The target was a HAD-IA family hydrolase from Gulosibacter.

Target sequence: MLDLTVSGLLLDMDGTLVDSNALVEKIWQEFAHRHGLELASILEVSHGRPSIDTVREFLPDADAATHWEERNWIEAQGLASTDGVVEIPGAAEFMTRVDALGIPVSIVTSAPRDLAIKRFDAAGVPFPANAITADDITTGKPDPQPFALGAQLLGLPAGVCAAFEDSGAGLNSARGAGCAAVVVGSYDGPETIGLPRISNWDAVGLESAGEAFRVFTASEA

Starting minibinder sequence: DATIEFLATRANDQLNKLFRRRERRAGEAEAERLRRTQRAIYEVIAEIDDEETLKRMLEALKELAR

Modelled complex:
Amino acid sequence: MLDLTVSGLLLDMDGTLVDSNALVEKIWQEFAHRHGLELASILEVSHGRPSIDTVREFLPDADAATHWEERNWIEAQGLASTDGVVEIPGAAEFMTRVDALGIPVSIVTSAPRDLAIKRFDAAGVPFPANAITADDITTGKPDPQPFALGAQLLGLPAGVCAAFEDSGAGLNSARGAGCAAVVVGSYDGPETIGLPRISNWDAVGLESAGEAFRVFTASEA
Amino acid sequence: DATIEFLATRANDQLNKLFRRRERRAGEAEAERLRRTQRAIYEVIAEIDDEETLKRMLEALKELAR
């Protein structure tokens, strides 16, 4: 259940507005094939974790150089293609409504800016004027810096911003910055305890509340 | 440590950009030497557990990759 009155929105990309899982699965399928590994085993642990960690787990006898080479290949595949990249349900309509209401909004993503733009385009989700990307930060999630910079970009105190995230690192980053954190999707780690949650954007309402904005889940009939 | 891993990842990205640019212009023997050098640097980066050292390395690699 979600019902917040805020002055701005800080939105993660992957797993929050954009779903790249089909592309990621294709890349892991090729990785598994190249190393004689089982794709199902990889997919059990790979979601929401840095690819370098998954590579290390499945190539435990390889040296650090090999781990980084394989990770670099994985990332290059993700930059080269947008096959299967789609919106998180309702994300495009939500972003259109955010723009229509003039709600201050920034993307806050660990991805480089050019990758973020490509993935938003492929998913058909409007890319807002403001974004904090890997190019803008010196310390990544879970450090508060990315979300703190997002709030600063909007000219708002973090405490009046809602931050939407699908991952433990992202939720810690948002909370550490002082944002009202909201969980998107099914991640249920300890970082989610006590936080509002949405499954996707389909049931999320927006309305003006004076000079602020109400973000809420609509009641089911 | 997520901060250390983030900085190491950023340094690795800059290193890879620099070396791939050079490899595209290299003959086969030089390309192999470049890959061996890159691999050696990955091992160095993997041993760094100091945030300030990684920040300094990242800035140096960004300048070289420019």
């Amino acid at each position: 259940m979600l019902d917040l009155t805020v002055s701005g929105l800080l939105l993660d990309m992957d797993g929050t507005l954009v779903d790249s899982n089909a592309l990621v699965e294709k890349i892991w399928q090729e990785f598994a094939h190249r190393h004689g590994l089982e794709l199902a085993s990889i997919l059990e642990v790979s979601h929401g974790r840095p690819s370098i960690d998954t590579v290390r787990e499945f190539l435990p006898d390889a040296d650090a150089a090999t781990h980084w080479e394989e990770r670099n290949w994985i990332e290059a595949q993700g930059l080269a293609s947008t096959d299967g990249v789609v919106e998180i349900p309702g994300a495009a309509e939500f972003m259109t409504r955010v723009d229509a209401l003039g709600i201050p909004v920034s993307i806050v993503t660990s991805a480089p800016r050019d990758l973020a733009i490509k993935r938003f385009d492929a998913a058909g989700v409007p890319f807002p004027a403001n974004a904090i990307t890997a190019d803008d930060i010196t310390t990544g999630k879970p450090d508060p810096q990315p979300f703190a910079l997002g709030a600063q970009l909007l000219g708002l105190p973090a405490g009046v911003c809602a931050a939407f995230e699908d991952s433990g690192a992202g939720l810690n980053s948002a909370r550490g910055a002082g944002c009202a954190a909201v969980v998107v999707g099914s991640y249920d780690g300890p970082e989610t305890i006590g936080l509002p949650r949405i499954s996707n954007w389909d049931a999320v309402g927006l309305e003006s509340a004076g000079e602020a904005f109400r973000v809420f889940t609509a009641s089911e009939a | 440590d997520a901060t250390i891993e983030f900085l190491a990842t950023r340094a690795n990205d800059q290193l890879n950009k620099l070396f791939r640019r050079r490899e595209r212009r290299a003959g086969e023997a030089e390309a192999e030497r470049l890959r061996r050098t890159q691999r050696a640097i990955y091992e160095v980066i993997a041993e760094i557990d100091d945030e300030e050292t990684l920040k300094r390395m990242l800035e140096a690699l960004k300048e070289l990759a420019r």

All structures were modeled, and the effects on binding are estimates that have not been tested experimentally.

The first variant, carrying Asp13Ile and Arg56Ala in the binder, was predicted to destabilize the complex relative to the starting design, which remained the reference (the best design so far). Asp13, on helix 1, had formed a salt bridge with target Arg71, whereas binder Arg56, on helix 3, had no consistent partner. The variant could not be placed reliably on the target. A hydrophobic side chain may suit the polar site at position 13 poorly, although the changes were not separated.

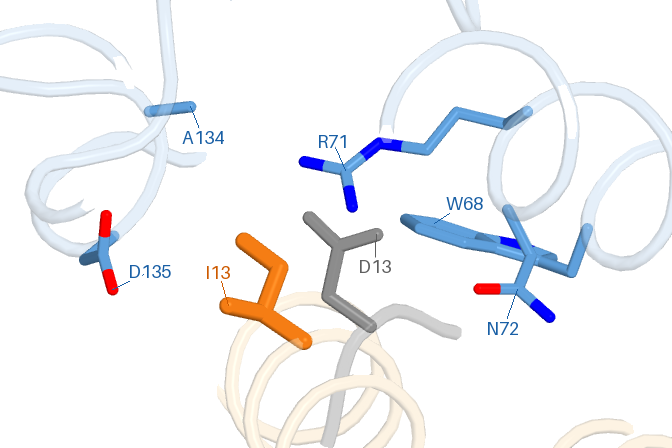
Binder change Asp13Ile, with the old side chain in gray, the new one in orange, and target residues including Arg71 and Asn72 in blue. Here and below, any dashes link polar atoms that lie close in one sampled model; some don't hold up in repeat predictions, and the text doesn't count them.

Leu7Gly with Lys55Arg was predicted to be severely damaging. Both original residues had only grazed target Thr138, so their contacts hardly explained why no dependable binding mode emerged. Glycine, with its flexible backbone, may have weakened helix 1.

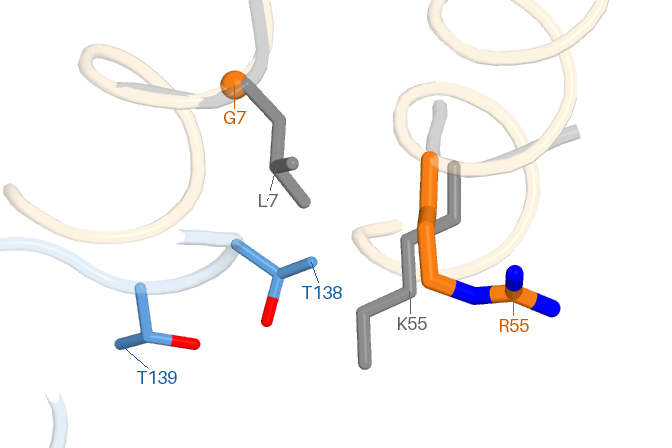
Binder changes Leu7Gly and Lys55Arg, with target Thr138 and Thr139.

Asn12Gln was predicted to destabilize the complex. The longer amide on helix 1 still lay against target Trp68 but lost the hydrogen bond to target Asn72, suggesting that a shorter reach fitted better. New hydrogen bonds from binder Asn16 to target Asn72 and from binder Lys62 to the backbone of target Asp135 did not compensate.

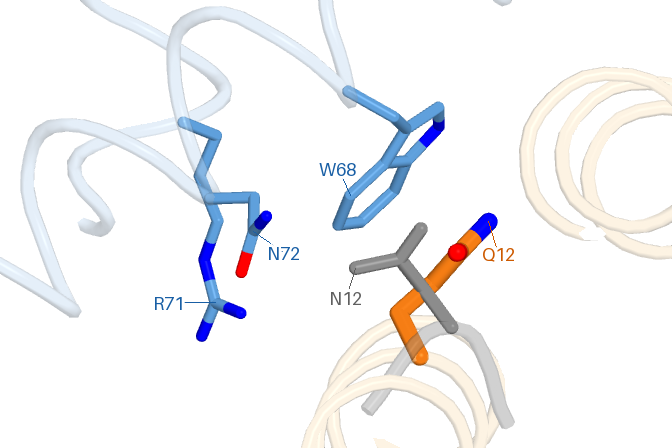
Binder change Asn12Gln, with target Trp68, Arg71 and Asn72.

On helix 2, Arg39Tyr was predicted to destabilize the complex greatly. Arginine had formed salt bridges with target Asp63 and Glu69 and rested against Ala65. Neutral tyrosine cannot balance that acidic pair, which may explain why the variant found no convincing placement.

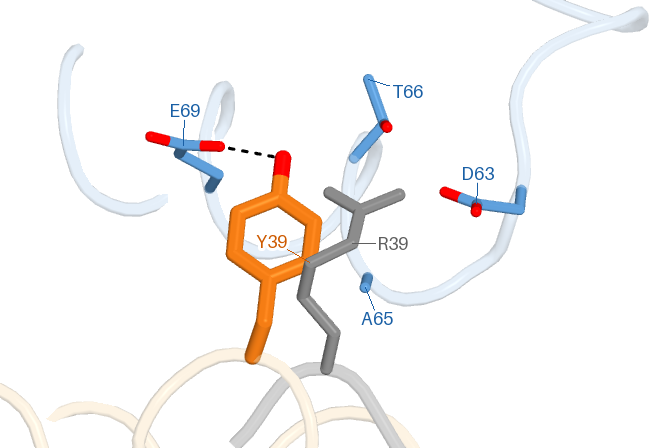
Binder change Arg39Tyr, with target Asp63, Ala65, Thr66 and Glu69.

Combining Glu5Lys, Phe6Val and Leu7Thr on helix 1 was predicted to be highly damaging, and the binding geometry became uncertain. Glu5 had paired with target Arg56, despite the like charge of nearby Asp53, while Phe6 had covered the target loop from Ile137 to Gly140. Reversing the charge and removing the ring could both have contributed.

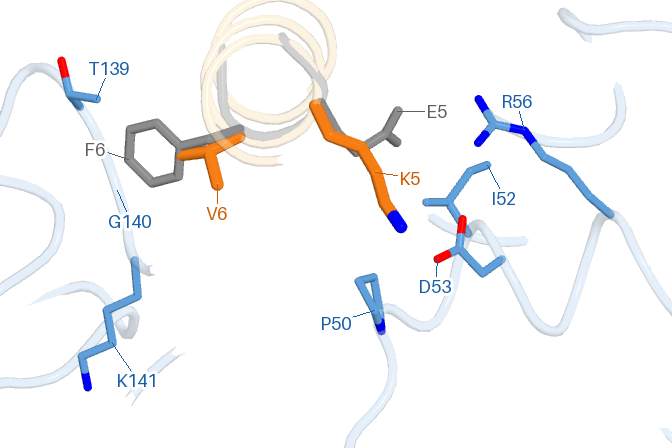
Binder changes Glu5Lys and Phe6Val, overlaid on the earlier design's pose, with target residues including Asp53, Arg56 and Thr139.

Ala2Arg, Ala8Lys and Glu43Met together were predicted to stabilize the complex, and this variant became the reference. Arg2 gained a salt bridge with target Asp53, while Lys8, like the alanine before it, only brushed target Trp68. On helix 2, Met43 gave up glutamate's hydrogen bonds to the backbone of target Ala64 and Ala65, but lay against both residues and Asp63 without an opposing negative charge. Better charge matching at position 2, 43 or both plausibly explained the gain.

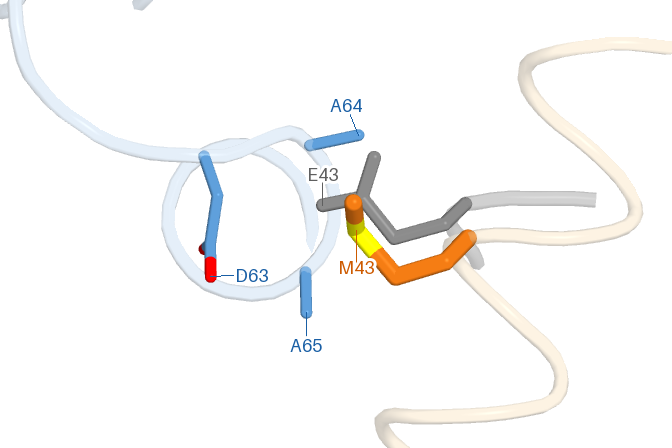
Binder change Glu43Met, with target Asp63, Ala64 and Ala65.

At the same positions, Arg2Tyr, Lys8Arg and Met43Lys were predicted to be damaging. Tyr2 exchanged the salt bridge for contact with target Pro142, and Lys43 kept only a glancing contact with target Ala65. These losses apparently outweighed closer packing of Arg8 against target Trp68 and a hydrogen bond from binder Asn16 to target Asn72.

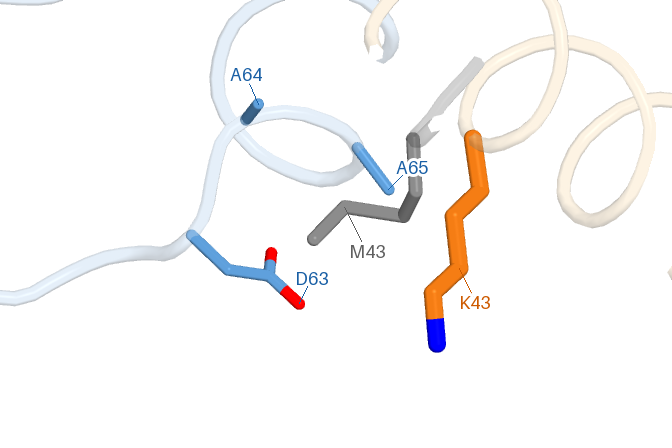
Binder change Met43Lys, with target Asp63, Ala64 and Ala65.

Asp13Glu was predicted to destabilize the complex. The salt bridge with target Arg71 persisted, and binder Arg10 gained a hydrogen bond to the backbone of target Ala134. However, the extra methylene brought the carboxylate close to target Glu75, a likely source of repulsion.

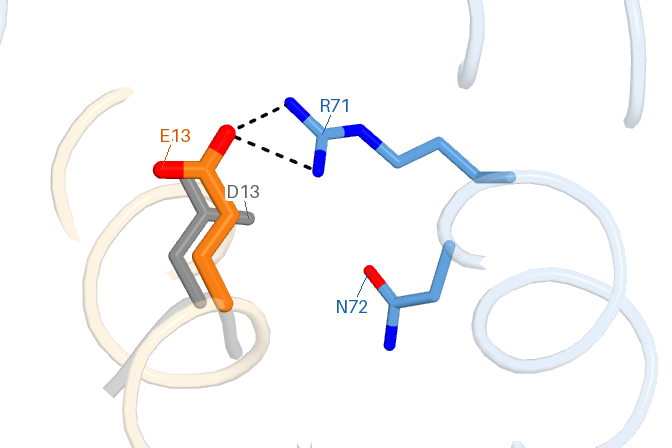
Binder change Asp13Glu, with target Arg71 and Asn72.

Phe6Trp with Arg10Leu was predicted to be tolerated, without a gain that would replace the reference. Tryptophan covered the same target loop as phenylalanine and added a hydrogen bond to the Thr138 backbone. Leu10 met target Thr138, whereas arginine had skimmed Ala134 and Asp135, but binder Thr9 lost its contact with target Trp68. The loop thus appeared to accept a larger aromatic ring.

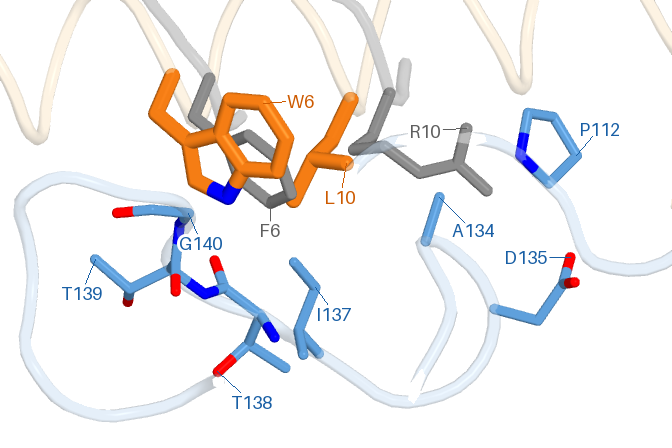
Binder changes Phe6Trp and Arg10Leu, with target residues including Ala134, Asp135 and Ile137 to Gly140.

Asn12Ser with Ala46Asp was predicted to be advantageous, and both changes were carried forward. Ser12 preserved the packing against target Trp68 and the hydrogen bond to Asn72. On helix 2, Ala46 had scarcely reached target Ala64; aspartate contacted it, formed a salt bridge with target Arg56, and both packed against and hydrogen-bonded to Trp68. Binder Lys8 also settled against that tryptophan, though near the like charge of target Arg56. The new contacts centered on Asp46, but neither change was assessed alone.

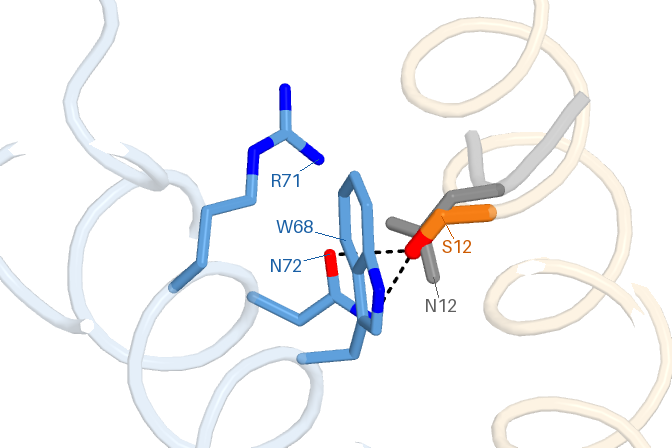
Binder change Asn12Ser, with target Trp68, Arg71 and Asn72.

For Asp13Leu with Arg39Glu, the prediction was a strongly destabilized complex with no well-defined arrangement. Asp13 had paired with target Arg71, and Arg39 had bridged target Asp63 and Glu69 while hydrogen-bonding to Thr66. Glutamate would probably be repelled by that acidic patch, and leucine offered no polar group at position 13.

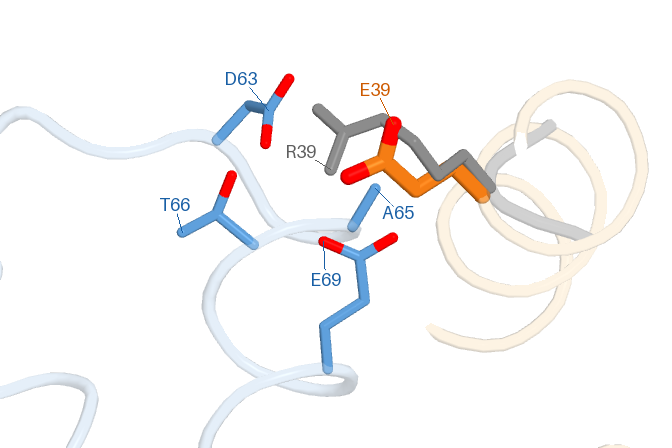
Binder change Arg39Glu, overlaid on the earlier design's pose, with target Asp63, Ala65, Thr66 and Glu69.

Phe6Tyr, Thr9Trp and Arg10Trp were predicted to be very damaging in combination, and the binder shifted on the target. Tyr6 left target Ile137 to Thr139 for Pro142 and Ala169. Trp10 occupied the vacated loop, giving up arginine's salt bridge with target Asp135, and Trp9 extended beyond target Trp68 to Pro50, Ile52 and Arg71. The combined bulk may have been too great for the original fit.

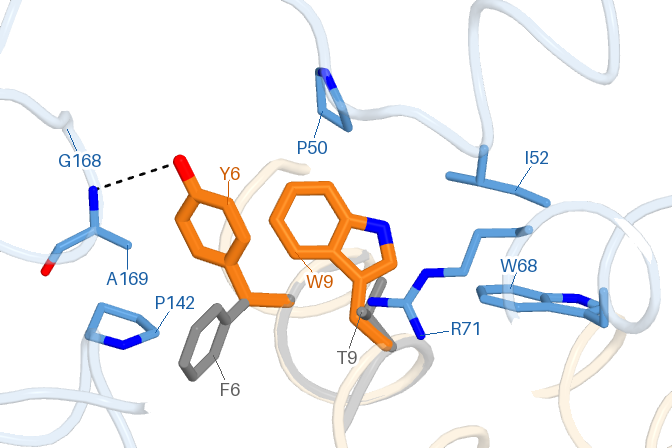
Binder changes Phe6Tyr and Thr9Trp, with the old binder overlaid on the new pose and target residues including Trp68, Pro142 and Ala169.

Thr9Asp with Arg36Glu was predicted to be neutral, leaving the reference unchanged. Asp9 stayed against target Trp68 and added a salt bridge with Arg71, while position 36 on helix 2 had no lasting contact in either form. Binder Tyr42 lost its packing against target Glu69, possibly offsetting the new pairing.

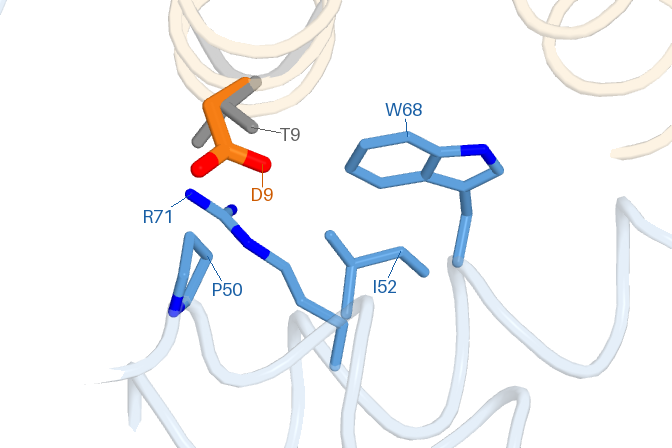
Binder change Thr9Asp, with target Pro50, Ile52, Trp68 and Arg71.

Asp13Ser was predicted to stabilize the complex and was adopted into the reference. Serine replaced the salt bridge to target Arg71 with a hydrogen bond to target Glu75. Binder Thr9 and Lys55 gained contacts with target Arg71 and Thr138, respectively, the Ser12 backbone hydrogen-bonded to target Asn72, and binder Lys8 no longer lay near target Arg56. A small, neutral hydroxyl seemed to suit this site of mixed charges better than an acidic or hydrophobic group.

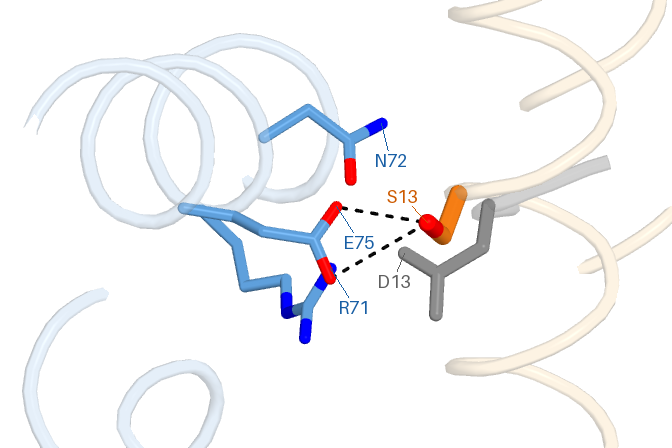
Binder change Asp13Ser, with target Arg71, Asn72 and Glu75.

Near the start of helix 1, Thr3Tyr was predicted to be damaging. The ring lay against target Thr138 and Thr139, but threonine's hydrogen bond to Thr139 disappeared. Binder Arg10 also lost its packing against target Ala134 and its salt bridge with Asp135, and binder Lys55 its packing against target Thr138, suggesting that the larger residue disturbed neighboring contacts.

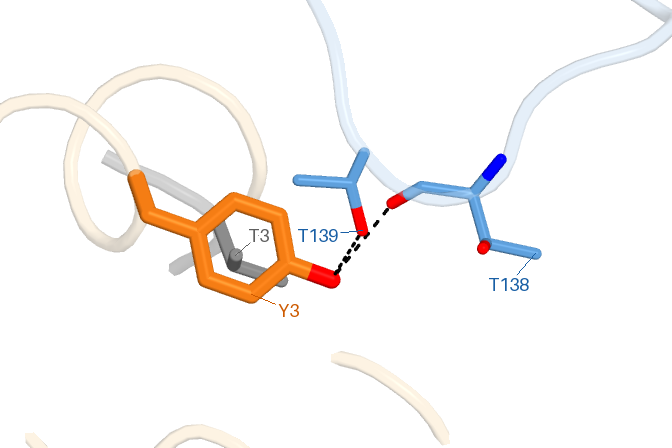
Binder change Thr3Tyr, with target Thr138 and Thr139.

Phe6Ile was predicted to destabilize the complex. Phenylalanine had spanned target Ile137, Thr138 and Gly140, whereas isoleucine reached only Thr139. Binder Arg2, Arg10 and Lys55 also lost packing against target Pro142, Ala134 and Thr138, respectively. A branched aliphatic side chain apparently could not replace the broad, flat ring.

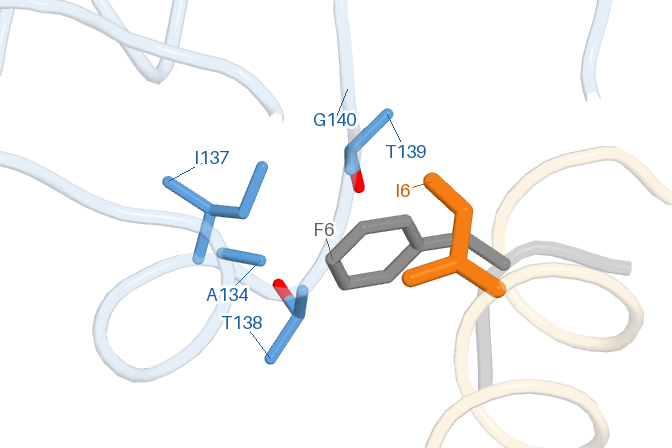
Binder change Phe6Ile, with target Ala134 and Ile137 to Gly140.

The best design overall carried Ala2Arg, Ala8Lys, Asn12Ser, Asp13Ser, Glu43Met and Ala46Asp. It was predicted to form a much more stable complex than the starting design, with a confidently modeled interface.

Final minibinder sequence: DRTIEFLKTRASSQLNKLFRRRERRAGEAEAERLRRTQRAIYMVIDEIDDEETLKRMLEALKELAR

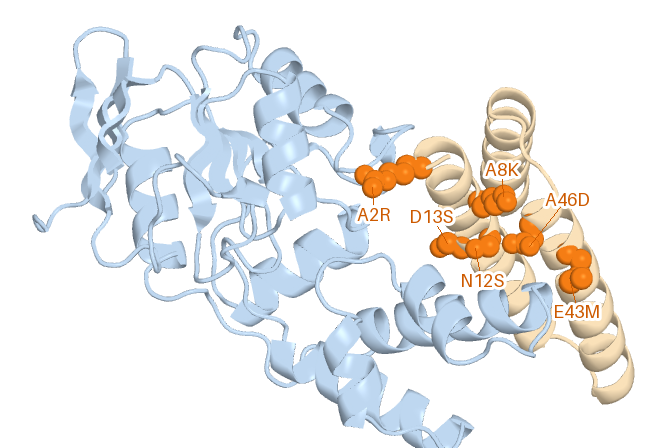
The final complex, with the target in pale blue, the binder in pale orange, and side chains that differ from the start as orange spheres.

On binder helix 1, the predictions favored an aromatic ring at position 6 (phenylalanine, with tryptophan tolerated) against the target loop from Ile137 to Gly140. They also favored compact polar residues at positions 3, 12 and 13, facing target Thr139, Asn72 and Glu75. Binder Glu5 and Arg10 supplied salt bridges to target Arg56 and Asp135, while binder Lys8, Thr9, Ser12, Tyr42 and Asp46 surrounded target Trp68. On helix 2, the predictions favored Arg39 against target Asp63 and Glu69 and, on the evidence of combined changes only, uncharged Met43 over target Ala64 and Ala65 and Asp46 opposite target Arg56. They disfavored replacing Arg39, removing the ring at position 6, placing tyrosine at 3 or glutamine at 12, and extending an acid toward target Glu75. Variants that included glycine at 7, a hydrophobic residue at 13, or tryptophans at both 9 and 10 were also predicted to be damaging.